Mutations in an antibody Fv against the RepA N-terminus

The target was the N-terminus of replication initiator protein A (RepA) from Enterocloster clostridioformis.

Target sequence: MTDYMAIDTDLPPYFFFPWFLMDMDLTLTAKLTYALLLDRARLSQLNGWTDKAGRVYIIFPIEKIAEMLGKSMTTAKNVLAELETVGLIERRRQQFSKPNHIYVKLPDGQKFSHP

Starting Fv, with VH and VL each numbered sequentially: VH: EVQLQQSGPELVQPGASVKISCKTSGYTFTDFSIHWVKQSHGKSLEWIGGIDPFIDFISYKQSFKDKATLTVDKSSSTAYMELNSLTSEDSAVYYCATLGFAYWGQGTLVTVSA VL: DILLTQSPAILSVSPGERVSFSCRASQSVEKTLHWFQQRINGSPRLLIEYISRLQSGIPSRFSGSGSGTDFTLTINSVESEDIADYYCQQFSDFIATFGSGTKLEIK

Predicted starting complex, target first:
């Protein structure tokens, strides 16, 4: 069921899609996945989920990522590899049987000027 | 208006188990972890563990791994801690906290009768 | 395991005095050191996160500093409402540890 957006319509829940992703040679699924990971990292800031240096990380099992994307586990794995290859995430292995930490990274610099 | 409301005081016998609840409101329950902290009479705070309801991840202080069990009920926005095999050393006030440690429950007194 | 040692166990000061609380970590914790206040019969209250970031609603007379293994909470001019126990905490890598606490008393 849908309705028109009106002048007084409150927006539904949303997350940021950083403008710099538009400039990157990534699959659309990878861009979407990065934005979702960044949103989870924002929550990690508030949860205090950091290493000793205060760098924020998330725990996001591949099964949960695939579920949120509505894609296979293989697609989720390929997307994470794509993001890691371009340096937008870093995955660090933990001790035996513990989930990996995902560090979400951002481009340095202030060259992102858009209309 | 984040609120954490804990269950009331418990008087229990040695060897028994107790389950403490922490009902949350004022935020999206799955966005933040719930932590549990013990405070024995006249002693400092001791972190027991934390649970993330989004990914169902649980972390325990090593000394509590065999003592405490953390669970959540997402439908009621409630976190639980069960303490087993109670002894007098488990007599304490137990707190829950969320949004990191920014919001705390009022505490639950557990008294293990000798 | 990181051990947090707070000293002294009791600080006794007059109203209006500057007071400092010491917290020493058994190993370097870099940025992940936080401070809590607990008044009698109250729940703990977060004062400062990440060494020096004052929480919203906390009076500016509170400040935090330090690095490596040595950290300090300071109240610039103590007020009667500041009578409480003060705890440092380290939290990183999903594991938290609290210090032993320092009790603030008014002379």
């Amino acid at each position: 069921m849908t309705d028109y957006m009106a002048i007084d319509t409150d927006l539904p829940p949303y997350f940021f899609f950083p403008w710099f992703l538009m400039d990157m040679d990534l699959t659309l699924t990878a861009k979407l996945t990065y934005a979702l990971l960044l949103d989870r990292a924002r929550l990690s800031q508030l949860n205090g989920w950091t290493d000793k240096a205060g760098r924020v990380y998330i725990i996001f099992p591949i099964e949960k990522i695939a579920e949120m994307l509505g894609k296979s586990m293989t697609t989720a794995k390929n997307v994470l590899a794509e993001l890691e290859t371009v340096g937008l995430i870093e995955r660090r292995r933990q001790q035996f049987s513990k989930p990996n930490h995902i560090y979400v990274k951002l481009p340095d610099g202030q060259k992102f000027s858009h209309p | 208006e984040v609120q954490l409301q804990q269950s009331g005081p418990e008087l229990v016998q040695p060897g028994a188990s107790v389950k403490i609840s922490c009902k949350t409101s004022g935020y999206t329950f799955t966005d933040f972890s719930i932590h549990w902290v013990k405070q024995s009479h006249g002693k400092s705070l001791e972190w027991i563990g934390g649970i993330d309801p989004f990914i169902d991840f649980i972390s325990y202080k090593q000394s509590f791994k065999d003592k405490a069990t953390l669970t959540v009920d997402k439908s009621s926005s409630t976190a639980y801690m069960e303490l087993n095999s109670l002894t007098s050393e488990d007599s304490a006030v137990y707190y829950c906290a969320t949004l990191g440690f920014a919001y705390w429950g009022q505490g639950t007194l557990v008294t293990v009768s000798a | 395991d990181i051990l947090l040692t707070q000293s002294p166990a009791i600080l006794s000061v007059s109203p209006g005095e500057r007071v400092s609380f010491s917290c020493r970590a058994s190993q370097s914790v870099e940025k992940t050191l936080h401070w809590f206040q607990q008044r009698i019969n109250g729940s703990p209250r977060l004062l400062i996160e990440y060494i020096s970031r004052l929480q919203s609603g906390i009076p500016s007379r509170f400040s935090g500093s330090g690095s490596g293994t040595d950290f300090t909470l300071t109240i610039n001019s103590v007020e009667s409402e500041d009578i409480a126990d003060y705890y440092c905490q380290q939290f990183s890598d999903f594991i938290a540890t609290f210090g032993s606490g320092t009790k603030l008393e008014i002379k």

None of these antibodies was made or assayed, and all structures and binding effects are predictions.

1. Mutation of VL aspartate 93 to tyrosine, in CDR-L3, was predicted to be advantageous. Both residues formed a main-chain hydrogen bond with RepA Thr50, but the ring also lay against RepA Asp51 and His101. This added packing probably outweighed two losses, the contact of VH Phe57 with RepA Ile59 and a backbone hydrogen bond between VL Phe94 and RepA Tyr57. The variant became the template, the design on which further mutations were made.

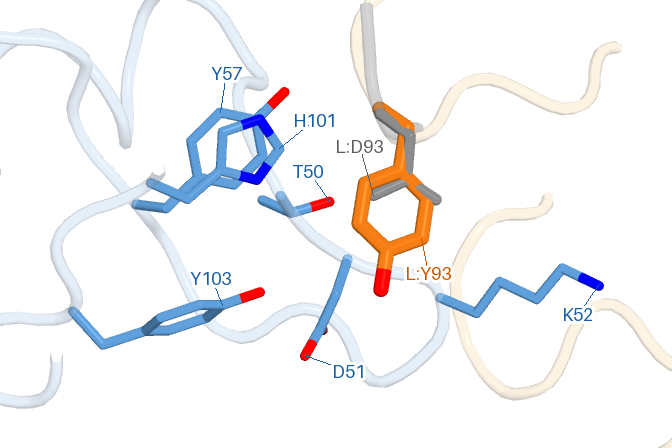
VL aspartate 93 to tyrosine, with the old side chain in gray, the new one in orange, and RepA residues including Thr50, Asp51 and His101 in blue. Each close-up shows one of several predicted models, with close polar atoms joined by dashes; a bond that most other predictions lack is treated as absent in the text.

2. Predicted affinity fell steeply on changing VH leucine 99 to aspartate, in CDR-H3. The leucine had only grazed RepA Leu46 and Asn47, and the variant could not be placed reliably on the target. A charge may have been costly in a site suited to a hydrocarbon, although such slight contacts did not establish a cause. Leucine was retained.

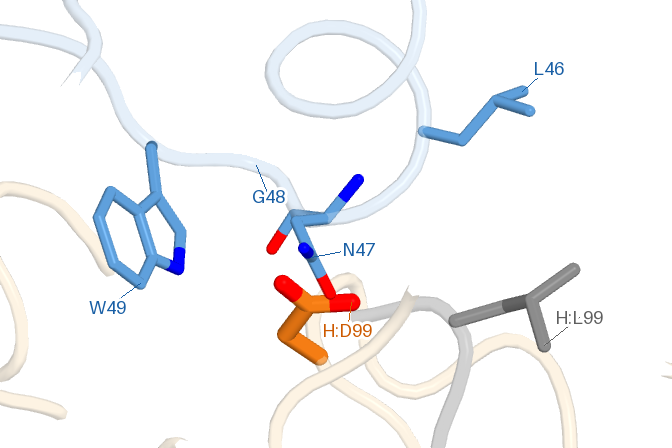
VH leucine 99 to aspartate, superimposed on the template's pose beside RepA Leu46 and Asn47.

3. Changing VH threonine 30 to serine, in CDR-H1, left predicted affinity about the same. Threonine had brushed RepA Arg40, and serine made no lasting contact, so the missing methyl group seemed to matter little. The template was unchanged.

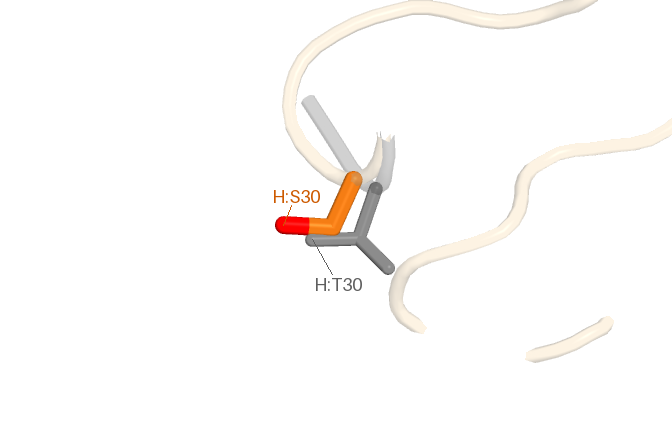
VH threonine 30 to serine, with no RepA residue near enough to be drawn.

4. With VL phenylalanine 94 to glutamate, in CDR-L3, predicted affinity rose. The phenyl ring had rested on RepA Trp49 alone. Glutamate lay against RepA Trp49, Tyr57 and Ile59, restored the backbone hydrogen bond with Tyr57, and added hydrogen bonds to Tyr57 and His101. The site apparently suited a side chain whose methylenes could pack while its tip accepted hydrogen bonds. Elsewhere, VH Phe57 regained RepA Ile59, VH Ser33 switched a hydrogen bond from RepA Trp49 to Asn47, and VH Asp31 lost its backbone bond with that asparagine. This variant became the template.

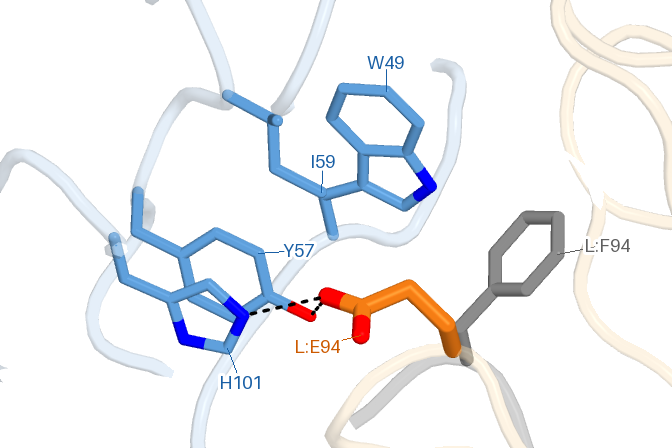
VL phenylalanine 94 to glutamate among RepA Trp49, Tyr57, Ile59 and His101.

5. In the same loop, VL serine 92 to glutamate was expected to hurt badly. Like serine, glutamate touched RepA Lys52, and no salt bridge formed despite the opposite charges. Backbone hydrogen bonds were lost between VL Glu94 and RepA Tyr57 and between VH Phe54 and RepA Lys64. These losses may have outweighed the gains in CDR-H2, which included a salt bridge from VH Asp52 to RepA Arg40. The template kept its serine.

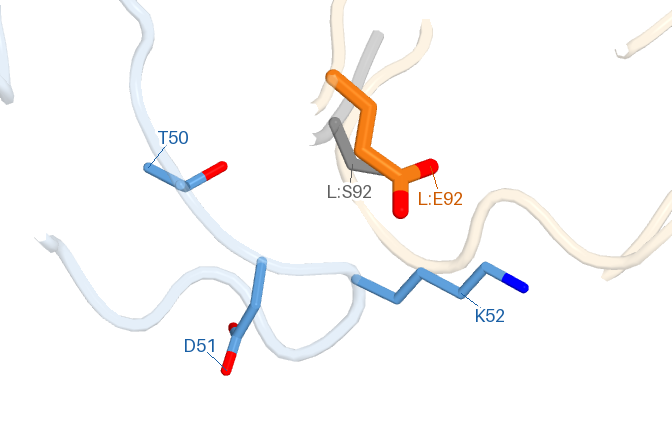
VL serine 92 to glutamate beside RepA Thr50, Asp51 and Lys52.

6. Mutation of VH serine 33 to isoleucine, in CDR-H1, was predicted to be damaging. Isoleucine preserved the backbone hydrogen bond with RepA Asn47 but traded the hydroxyl's bond for packing against RepA Asn47 and Trp49. Neighboring VH residues gained contacts, while VH Phe54 lost its backbone bond with RepA Lys64. In this template the new packing apparently did not repay the polar losses, and the variant was set aside.

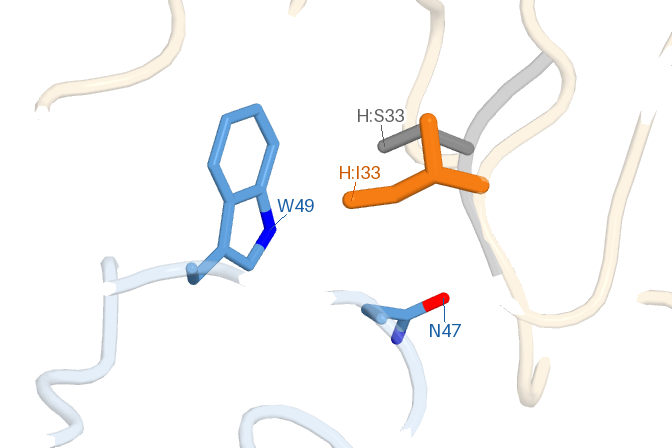
VH serine 33 to isoleucine next to RepA Asn47 and Trp49.

7. When VL threonine 32 was changed to lysine, in CDR-L1, predicted affinity fell sharply. Threonine had sat against RepA Lys52, whereas the variant had no dependable binding geometry. A longer side chain and repulsion between the two lysines were both plausible causes. Threonine stayed.

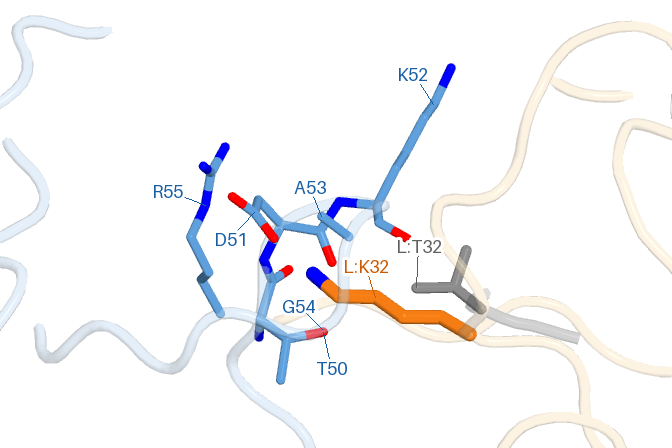
VL threonine 32 to lysine, overlaid on the template's pose near RepA Asp51, Lys52 and Arg55.

8. This step combined VH phenylalanine 32 to leucine, VH serine 33 to isoleucine, VL serine 92 to glutamate and VL tyrosine 93 to aspartate. Together they were expected to help. VH Leu32 gave up the ring's packing against RepA Leu43 and Leu46 and scarcely reached Asn47, while VH Ile33 lay against RepA Asn47 and Trp49. VL Glu92 still touched RepA Lys52, and VL Asp93 held on to RepA Thr50 and His101 but not Asp51. VH Asp31 gained a salt bridge with RepA Arg40 and a backbone bond with Asn47, VH Phe57 reached RepA Trp49, and VH Gly100 lost its main-chain bond with RepA Leu46. Two of these mutations had been unfavorable singly and another reversed step 1, so their effects seemed to depend on context, and none could take the credit alone. All four entered the template.

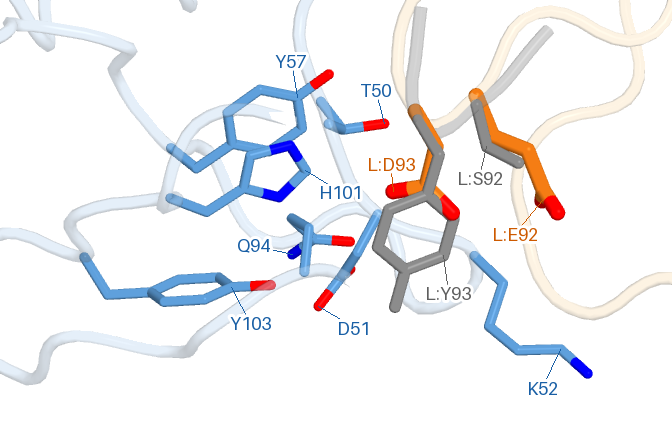
VL tyrosine 93 to aspartate and VL serine 92 to glutamate, with RepA Thr50, Asp51, Lys52 and His101.

9. VH isoleucine 55 to leucine, VL serine 28 to glycine, VL aspartate 93 to tyrosine and VL glutamate 94 to glutamine were jointly predicted to be very damaging. In CDR-H2, VH Leu55 still met RepA Ile59 and Pro61. In CDR-L1, VL Gly28 gave up only a faint contact with RepA Lys52. VL Tyr93 added packing, but VL Gln94 kept only RepA Trp49 and lost the hydrogen bonds to Tyr57 and His101, while VH Phe57 came away from RepA Trp49, Ile59 and Pro99. Loss of the glutamate's network was a likely contributor, though it was not tested separately. None of the four was kept.

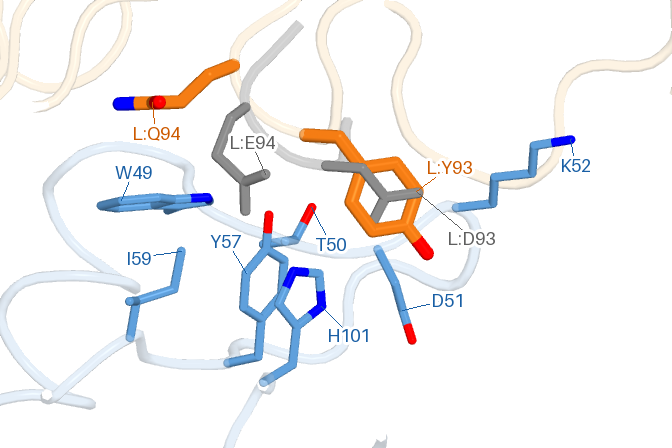
VL aspartate 93 to tyrosine and VL glutamate 94 to glutamine, with RepA Trp49, Tyr57, Ile59 and His101.

10. Mutation of VL phenylalanine 91 to tyrosine, in CDR-L3, was predicted to be tolerated, with no clear gain. Either ring rested on RepA Gly48, and the added hydroxyl found no partner on the target. The template kept phenylalanine.

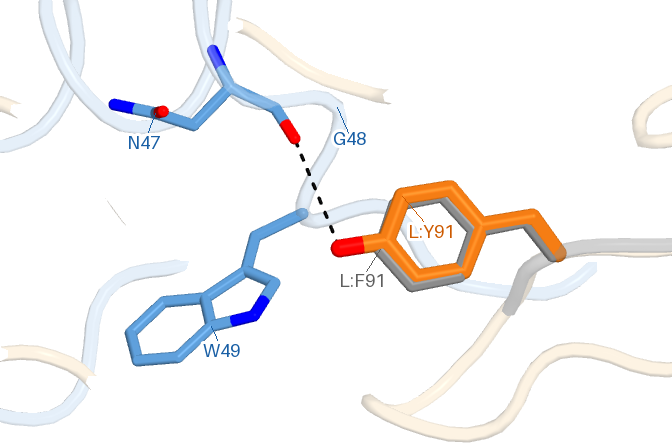
VL phenylalanine 91 to tyrosine beside RepA Asn47, Gly48 and Trp49.

11. For the combination of VH phenylalanine 57 to methionine, VH leucine 99 to phenylalanine, VL aspartate 93 to asparagine and VL glutamate 94 to methionine, predicted affinity fell far below the template's. VH Met57 lost RepA Pro99, VH Phe99 still met RepA Leu46, and VL Asn93 kept its main-chain bond but lost RepA His101. VL Met94 touched only RepA Trp49, without the carboxylate's hydrogen bonds. VH Leu32 gained some packing, but the salt bridge from VH Asp31 to RepA Arg40 disappeared. As in step 9, removal of VL Glu94 was a suspected but unproven cause. The template stood.

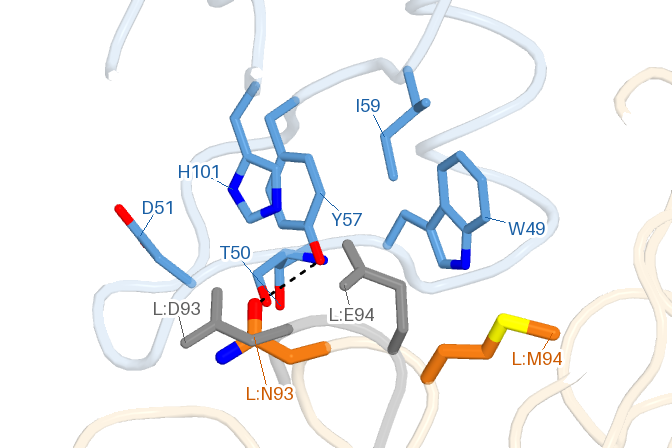
VL glutamate 94 to methionine and VL aspartate 93 to asparagine, with RepA Trp49, Thr50, Tyr57 and His101.

12. Changing VL threonine 32 to tryptophan was expected to hurt severely. Where threonine had touched only RepA Lys52, the indole also covered Thr50, Asp51 and Gly54 and hydrogen-bonded to the Asp51 backbone. However, VL Glu30 lost RepA Ala53, VH Gly100 lost a main-chain bond with RepA Asn47, and VH Asp52 exchanged RepA Trp49 for a salt bridge with Arg40. The bulky ring may have won its local contacts by disturbing the wider fit. It was not adopted.

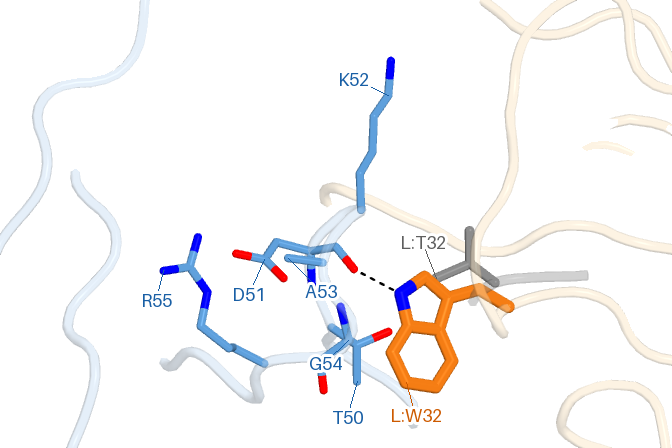
VL threonine 32 to tryptophan along the RepA segment from Thr50 to Arg55.

13. At the same position, VL threonine 32 to glutamate was predicted to be highly damaging. Glutamate hydrogen-bonded to RepA Thr50 and lay along Thr50, Asp51 and Lys52 without forming a salt bridge. Other contacts appeared, including the pairing of VH Asp52 with RepA Arg40, but VL Asp93 lost its main-chain bond with RepA Thr50. Since positive, aromatic and negative replacements had all fared poorly, size seemed a better common explanation than charge. Threonine remained.

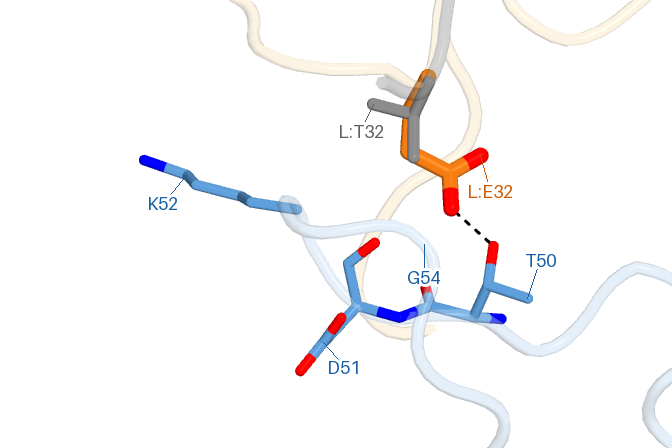
VL threonine 32 to glutamate near RepA Thr50, Asp51, Lys52 and Gly54.

14. Made alone, VH phenylalanine 57 to methionine, in CDR-H2, left predicted affinity essentially level. Methionine lost RepA Pro99 but maintained the packing against Trp49 and Ile59, suggesting that a flexible hydrophobic chain could stand in for the ring. This mutation was therefore unlikely to explain step 11 by itself. The template was not altered.

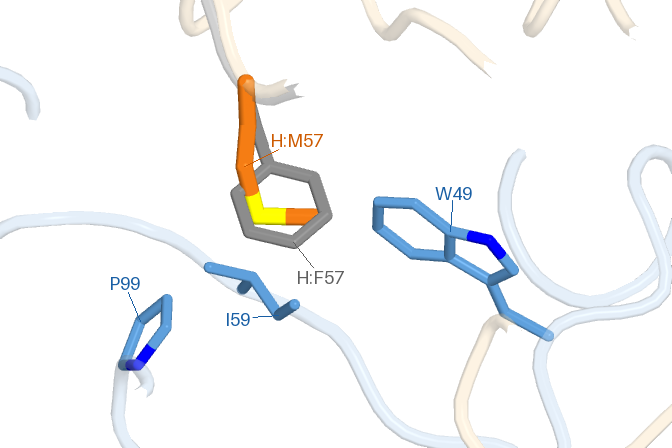
VH phenylalanine 57 to methionine with RepA Trp49, Ile59 and Pro99.

15. Also in CDR-H2, VH aspartate 52 to methionine was predicted to be tolerated, neither helping nor hurting appreciably. Both side chains leaned on RepA Trp49, which VL Phe91 also reached in the variant. The negative charge thus appeared dispensable, but aspartate stayed in the template.

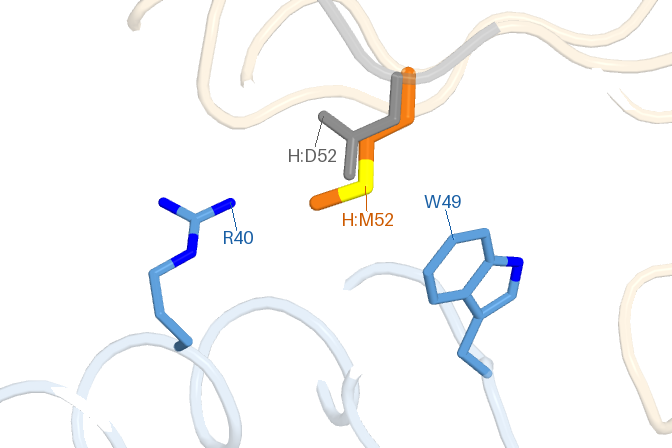
VH aspartate 52 to methionine near RepA Arg40 and Trp49.

The best design overall was the template from step 8, with a confidently modelled interface and a predicted affinity far above that of the starting Fv. It carried VH phenylalanine 32 to leucine, VH serine 33 to isoleucine, VL serine 92 to glutamate and VL phenylalanine 94 to glutamate. VL position 93 had returned to its original aspartate.

Final sequence: VH: EVQLQQSGPELVQPGASVKISCKTSGYTFTDLIIHWVKQSHGKSLEWIGGIDPFIDFISYKQSFKDKATLTVDKSSSTAYMELNSLTSEDSAVYYCATLGFAYWGQGTLVTVSA VL: DILLTQSPAILSVSPGERVSFSCRASQSVEKTLHWFQQRINGSPRLLIEYISRLQSGIPSRFSGSGSGTDFTLTINSVESEDIADYYCQQFEDEIATFGSGTKLEIK

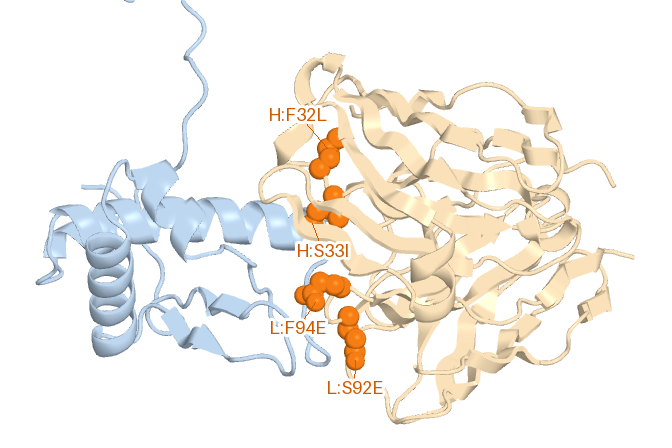
The final complex, with RepA in pale blue, the Fv in pale orange, and side chains that differ from the start as orange spheres.

Taken together, the predictions favored a binder that held the RepA stretch from Asn47 to Lys52 through backbone hydrogen bonds, made by VH Ile33, VH Gly100, VL Lys31 and VL Asp93. Hydrophobic side chains at VH 54, 55 and 57 covered RepA Trp49, Ile59, Phe60 and Pro61, and VH Asp31 paired with RepA Arg40. The clearest preferences were for glutamate at VL 94, bonded to RepA Tyr57 and His101, and for the compact threonine at VL 32. VH Ile33 and VL Glu92 were favored only as part of the set with VH Leu32 and VL Asp93. There was latitude for serine at VH 30, methionine at VH 52 or 57, and tyrosine at VL 91.

The predictions argued against larger side chains at VL 32, aspartate in place of the hydrophobic VH Leu99, and combinations that removed VL Glu94. Extra contacts were a poor guide by themselves, since several variants gained them while losing backbone hydrogen bonds elsewhere and fell in predicted affinity.